# Design review: a minibinder against ribosome-binding factor A

Target, ribosome-binding factor A from Ruegeria sp.: MAKNKFHDGPGPSQRQLRVGEVIRRTLSEVLARGDIHDPELNRLSITVGEVRTSPDLKIATAYVLPLGGKGQEDVLQLLARNKSELRRAIGKKTGLKFTPDLRFQIDETFDRMDDTRRLFNQDAVRRDLED

Starting binder, 93 residues: MSEEEAERRAEEIRRRLYDKAKEMEERAPDEEVKRFMRFVRRHVETVMMRPDLLPIFLAALQHIMDLSAPFPRVSEIYYEARSLKRELERIIQ

A model of the two together, with the target as the first chain:
């Protein structure tokens, strides 16, 4: 039986988790304060659900969801066109030696609960009607 | 009700929602529920950064209800958000 090489990378390191959380909190603050010079971006209320970094910490991907779910296509475009200003603001506030390049995706946490969705349709909808 | 009193009551509602989400995150029975409740807690954090915008908070409560409605394992936050939304609507009148 051939010997398999161990590949490092089944999960993020502690440093990746720490840097990701620092960026998540800072990005959330920057977006909420409206410090970015883009009124269309500042109009949105955007939740930053998670930030994951590459192993070398050069790229940070933020998973986001706009309030109410509307404008999901627009939110990614608005974030991307402002990513240089966002990256600069994060660098200023965090003091990271190297501020990662930013990437943005829609947070799909709720899609990962599909099996639970079927059960809810049977039970919780019935409870709402009884109230 | 004065604007100042409405903001104080809305802040209390925000805090209760945050604490509930945090409690459910800590007690989560599996990673799926834990990630869901973490997102909800962070969603409330975002709303708390803009406390002067009561309509945004009302929309956030509705959004939490919509996101949680399909998932029985998080039904506790659905009913909490529904109750708090009702309280907030009375404040806004």
């Amino acid at each position: 039986m051939a010997k398999n090489k161990f590949h490092d990378g089944p999960g993020p390191s502690q440093r990746q988790l720490r840097v990701g959380e620092v960026i998540r909190r800072t990005l959330s603050e920057v977006l909420a304060r409206g410090d970015i010079h883009d009124p269309e971006l500042n109009r949105l209320s955007i939740t930053v659900g998670e930030v994951r970094t590459s192993p070398d910490l050069k790229i940070a991907t933020a998973y986001v969801l706009p309030l109410g779910g509307k404008g999901q296509e627009d939110v990614l475009q608005l974030l991307a066109r402002n990513k240089s200003e966002l990256r600069r603001a994060i660098g200023k506030k965090t003091g990271l030696k190297f501020t990662p390049d930013l990437r943005f995706q829609i947070d799909e946490t709720f899609d990962r609960m599909d099996d639970t969705r079927r059960l809810f349709n049977q039970d919780a909808v019935r409870r709402d009607l009884e109230d | 009700m004065s604007e100042e009193e409405a903001e104080r009551r809305a802040e209390e509602i925000r805090r209760r929602l945050y604490d509930k989400a945090k409690e459910m995150e800590e007690r989560a029975p599996d990673e799926e529920v834990k990630r869901f409740m973490r997102f909800v807690r962070r969603h409330v954090e975002t709303v708390m950064m803009r406390p002067d915008l009561l309509p945004i908070f009302l929309a956030a409560l509705q959004h939490i209800m919509d996101l949680s409605a399909p998932f029985p394992r998080v039904s506790e936050i659905y009913y909490e958000a529904r109750s708090l939304k009702r309280e907030l609507e009375r404040i806004i009148q």

The site spanned a target helix bearing R24 and A32, strands bearing T47 and L65, the loop around L67, and another helix bearing F110 and M113. The binder met it mainly with helices 2 and 3. All structures were modelled, and effects on binding were predicted from those models rather than measured.

Each candidate was built on and compared with the reference, the best design up to that point.

## Helices 2 and 3 and their surroundings

The first candidate combined R14L, R42Y and H63F. Binder R14 had no stable target contact. R42 formed a salt bridge with target E21, hydrogen-bonded to the G49 backbone and lay against the like-charged R24. H63 rested on target L65, L67 and G68, hydrogen-bonding to the G68 backbone. The trio was predicted to strengthen binding greatly and became the reference. L14 stayed off the target, Y42 lay against R24 and G49, and F63 covered the target stretch from L65 to G69. Broader nonpolar contact and less charge repulsion may have outweighed the lost polar bonds, though the individual contributions were not separated.

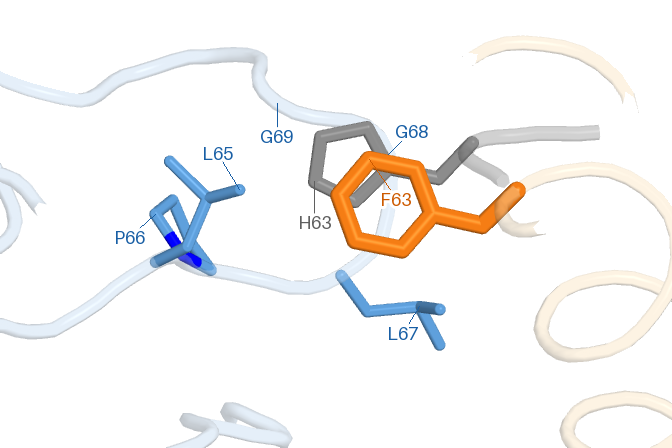
H63F beside target L65 to G69, with the old side chain gray, the new one orange and target residues blue. These views use one predicted model apiece and draw its polar contacts as dashes; the description keeps to bonds found in a majority of the models.

Next came R35M, F36Y and A59L. Binder R35 sat near the like-charged target R52, F36 against F110 and M113, and A59 against target L67. These changes were expected to reduce affinity and were dropped. M35 grazed T109 and R112, Y36 kept the same partners, and L59 only brushed L67. A hydroxyl in a nonpolar patch or awkward bulk at 59 could have been responsible.

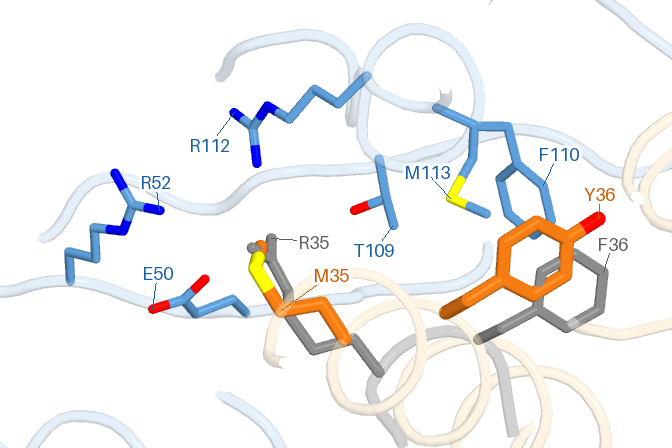
F36Y and R35M with target R52, T109, F110, R112 and M113.

A10G and S75A altered binder helices 1 and 4, where neither residue consistently reached the target. The pair was predicted to strengthen binding and joined the reference. The new residues made no stable contact either, and binder F39 lost touch with target G49, so the contacts did not explain the gain.

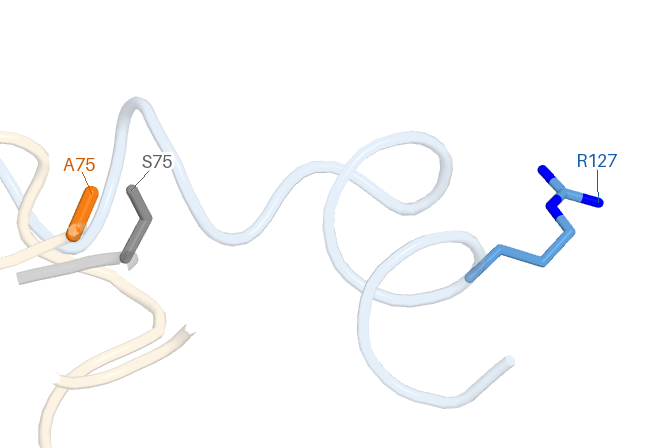
S75A with target R127.

Y42R restored arginine where the binder's tyrosine lay against target R24 and G49. Affinity was expected to fall, and tyrosine stayed. Arginine recovered the E21 salt bridge and G49 backbone hydrogen bond, but again placed positive charge beside R24, while binder I56 lost contact with target L67. Tested alone, this reversal suggested that a neutral ring suited the spot better, even without a salt bridge.

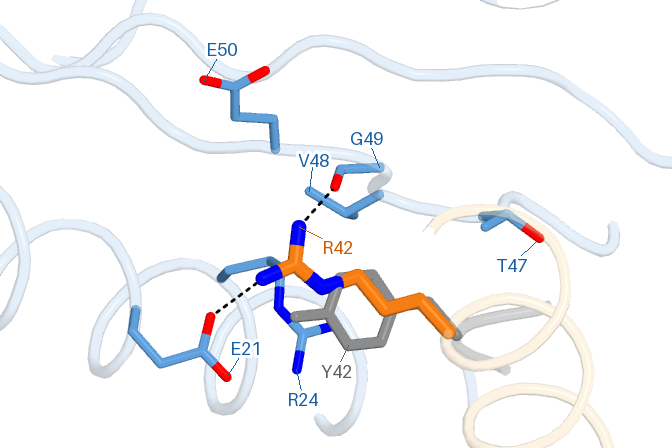
Y42R with target E21, R24 and G49.

E32Y and H43I changed a binder glutamate that grazed target R112 and M113 and a histidine that hydrogen-bonded to T47. The candidate was predicted to weaken binding sharply and was set aside. Y32 rested on M113, and I43 touched T47 but could not hydrogen-bond to it. Binder R50 also lost contacts with target A32, N42 and S45. The missing polar bonds were a plausible cause, though neither change was isolated.

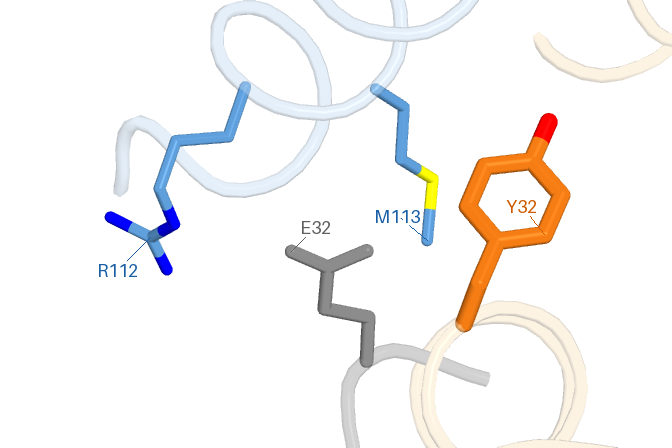
E32Y with target R112 and M113.

Y42W enlarged the binder ring lying on target R24 and G49. It was expected to reduce affinity and was not kept. Tryptophan retained both partners and also reached E50, so the contacts gave no clear reason. Tyrosine's size or hydroxyl may have suited this surface better.

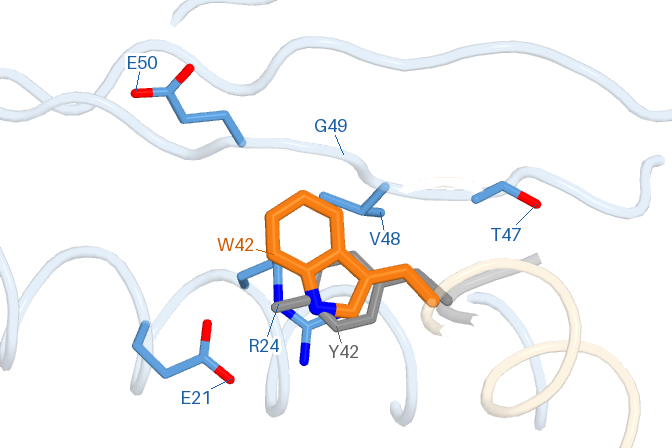
Y42W with target R24, G49 and E50.

## The binder's loops and the target's L67 region

R50A, A59G and R73Q came together. Binder R50 lay against target A32 and S45 and hydrogen-bonded to the N42 and L44 backbone; A59 touched target L67, and R73 grazed M113. Predicted binding weakened greatly, and the reference stood. The binder shifted on the target: A50 only brushed A32, G59 had no stable contact, and Q73 rested on M113. Losing arginine's backbone bonds may have released an anchor, while glycine may have loosened helix 3.

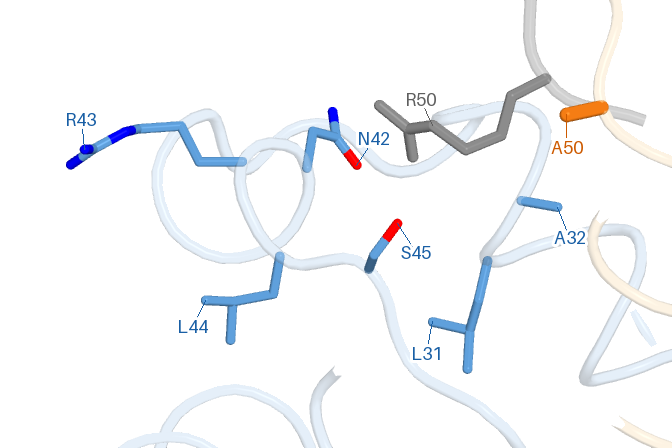
R50A with target A32, N42, L44 and S45.

I56A shortened a binder side chain in helix 3 that leaned on target L67. A large reduction in affinity was expected, so isoleucine remained. Alanine no longer reached the target. Isoleucine's branched, nonpolar bulk probably covered L67 and may also have supported the binder's own fold.

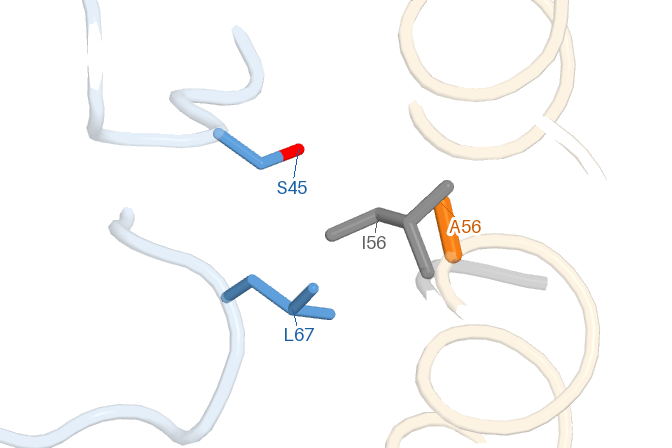
I56A with target S45 and L67.

L53K put a charge on a binder loop residue with no stable target contact. It was expected to enhance affinity and entered the reference. Lysine also stayed off the target, and binder A59 lost contact with target L67. The contacts offered no explanation, though lysine may suit a solvent-facing loop better than leucine.

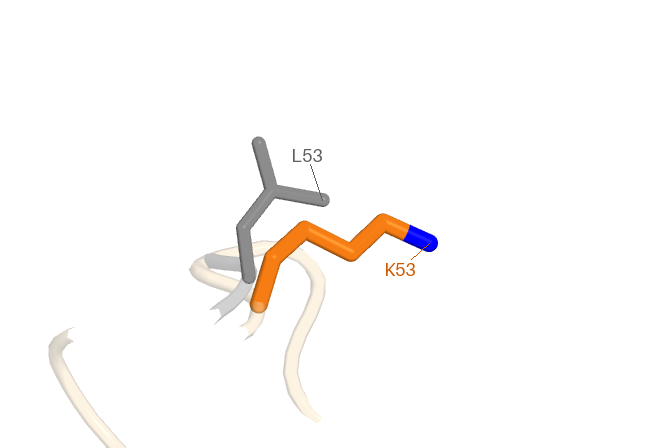
L53K, with no target residue near enough to draw.

## Around target F110, M113 and T47

R35Q removed a positive binder charge near target R52 and R112. Predicted binding was essentially unchanged, and R35 stayed. Glutamine only grazed T109, and binder P70 lost its backbone hydrogen bond to target R117. Either the repulsion was mild or its relief was offset.

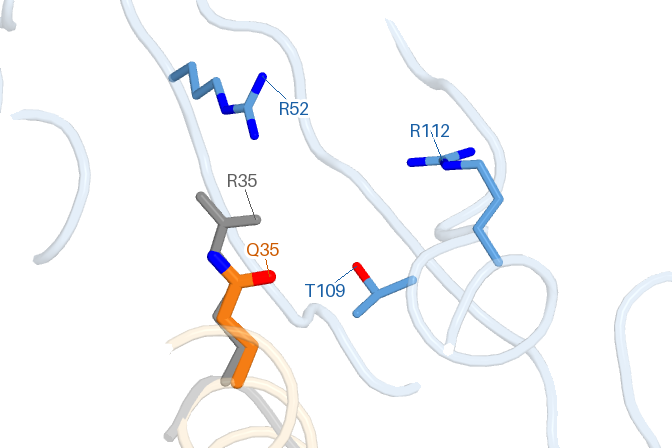
R35Q with target R52, T109 and R112.

R50V and R73I replaced the binder arginine bonded to the target's N42 and L44 backbone and the one resting on M113. The pair was predicted to weaken binding and was discarded. V50 touched only A32, and I73 lay against R117. Binder D30 and E32 gained salt bridges to R117, while P70 lost its bond to it. As with alanine, the missing backbone bonds at 50 were a likely cost, although position 73 changed both times.

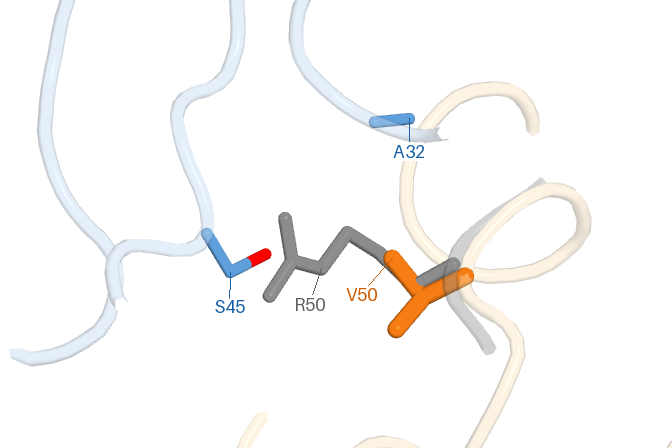
R50V with target A32 and S45, the old binder overlaid on the new pose.

F39Y and H43F altered the middle of helix 2. Binder F39 nestled among target T47, L65, D107 and F110, and H43 hydrogen-bonded to T47. The candidate was expected to reduce affinity and went no further. Y39 lost D107, while F43 touched T47 and L67 without the hydrogen bond. This echoed H43I, but the added hydroxyl at 39 could also have hurt.

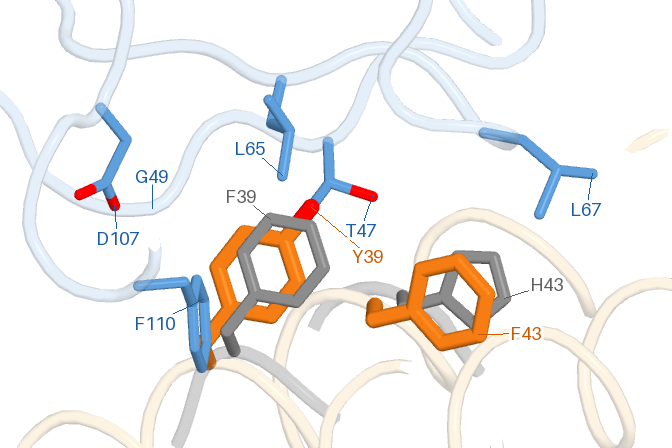
F39Y and H43F with target T47, L65, L67, D107 and F110.

E32Q neutralized a binder residue that only brushed target M113. Expected affinity stayed about level, and the reference was retained. Glutamine rested on M113 and hydrogen-bonded to the R112 backbone, peripheral contacts that apparently added little.

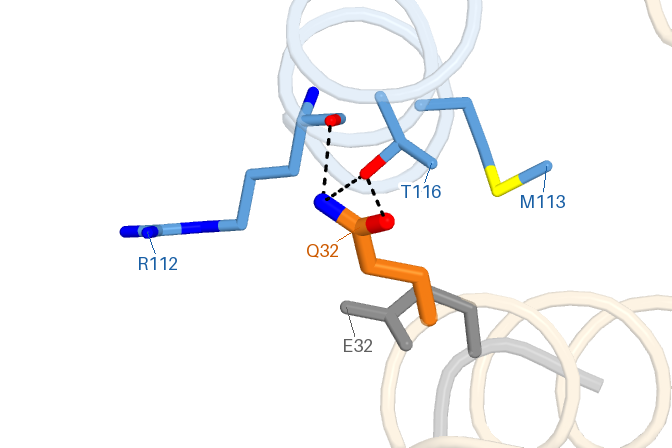
E32Q with target R112, M113 and T116.

F39L, M49L and R73K followed. Binder F39 touched target T47, L65, D107 and F110; M49 lay along S28, E29 and A32; and R73 met M113. The changes were predicted to weaken binding and were left behind. L39 touched T109 but lost T47 and L65, L49 lost S28, and K73 merely grazed M113. Each replacement had less reach, so thinner packing was a plausible shared cause.

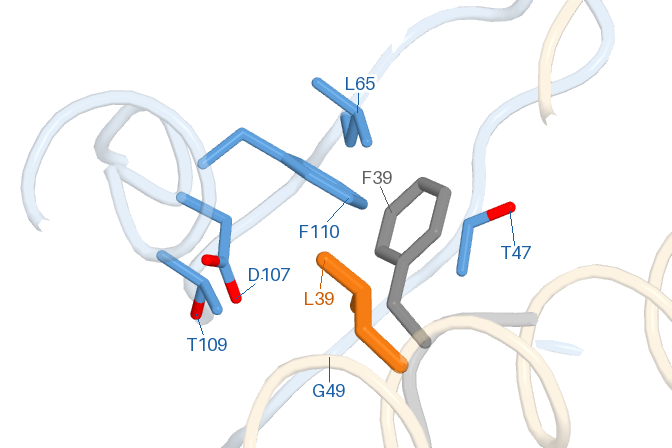
F39L with target T47, L65, D107, T109 and F110.

## Binder helix 1 and the target's strand edge

R9K exchanged positive residues in binder helix 1, at a position without stable target contact. Predicted binding hardly moved, and R9 stayed. Lysine likewise made no contact, as might be expected of a conservative swap away from the site.

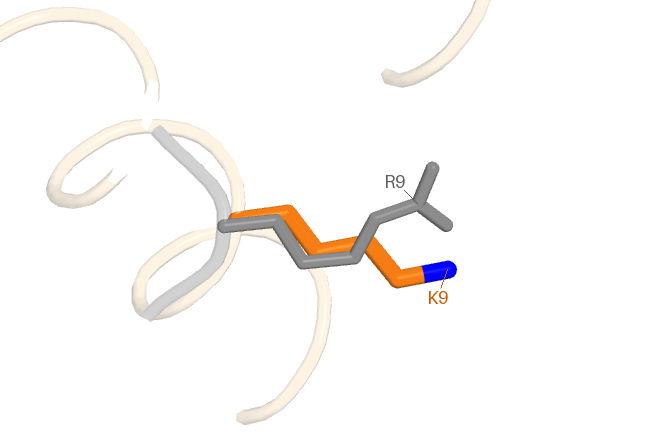
R9K, with no target residue near enough to draw.

T46Y enlarged a binder residue that lightly touched target S28, A32, S45, I46 and T47. Affinity was expected to remain similar, so the change was not adopted. Tyrosine lay against L31, A32, S45 and I46 and hydrogen-bonded to the I46 backbone. Binder R50, however, traded its N42 and L44 backbone bonds for one to S45, which may have cancelled the gain.

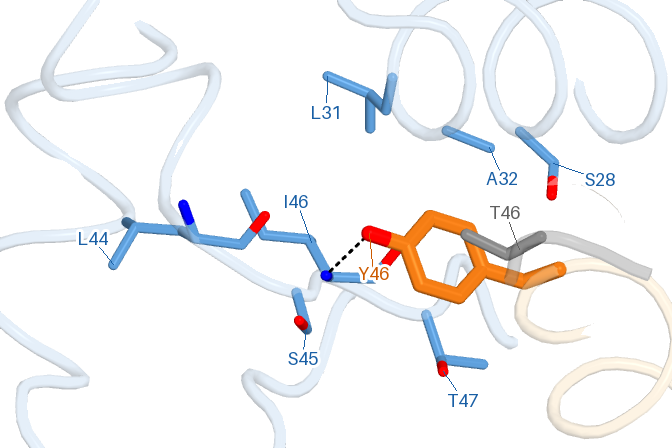
T46Y with target L31, A32, S45, I46 and T47.

## What this target wants from a binder

The best design carried A10G, R14L, R42Y, L53K, H63F and S75A. It was predicted to bind far more strongly than the start, with a confidently modelled interface.

Final binder: MSEEEAERRGEEILRRLYDKAKEMEERAPDEEVKRFMRFVRYHVETVMMRPDKLPIFLAALQFIMDLSAPFPRVAEIYYEARSLKRELERIIQ

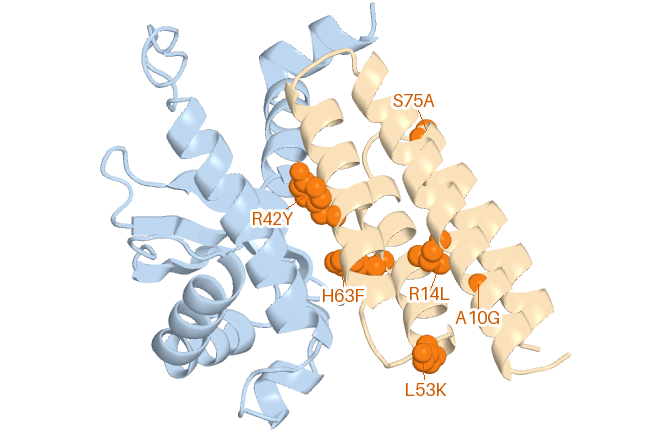
The final complex, with the target pale blue, the binder pale orange and side chains differing from the start as orange spheres.

The predictions favored tyrosine at binder position 42, against target R24 and G49, and the bulk of I56 against target L67. Both were supported by single changes, as was lysine at 53, off the interface.

Grouped changes gave less certain support for F63 over target L65 to G69, F36 and F39 around F110, and M49 along the helix bearing A32. They also favored keeping hydrogen-bonding side chains: H43 for target T47 and R50 for the N42 and L44 backbone. In the final model, binder E45 paired with target R24, binder L67 touched F110, and F71 touched M113, though none was varied.

The predictions argued against arginine or tryptophan at 42, alanine at 56 and, more tentatively, nonpolar replacements at 43 or 50. Glutamine at 32 or 35 and tyrosine at 46 were tolerated without benefit, so extra contacts or fewer like charges did not by themselves improve predicted binding.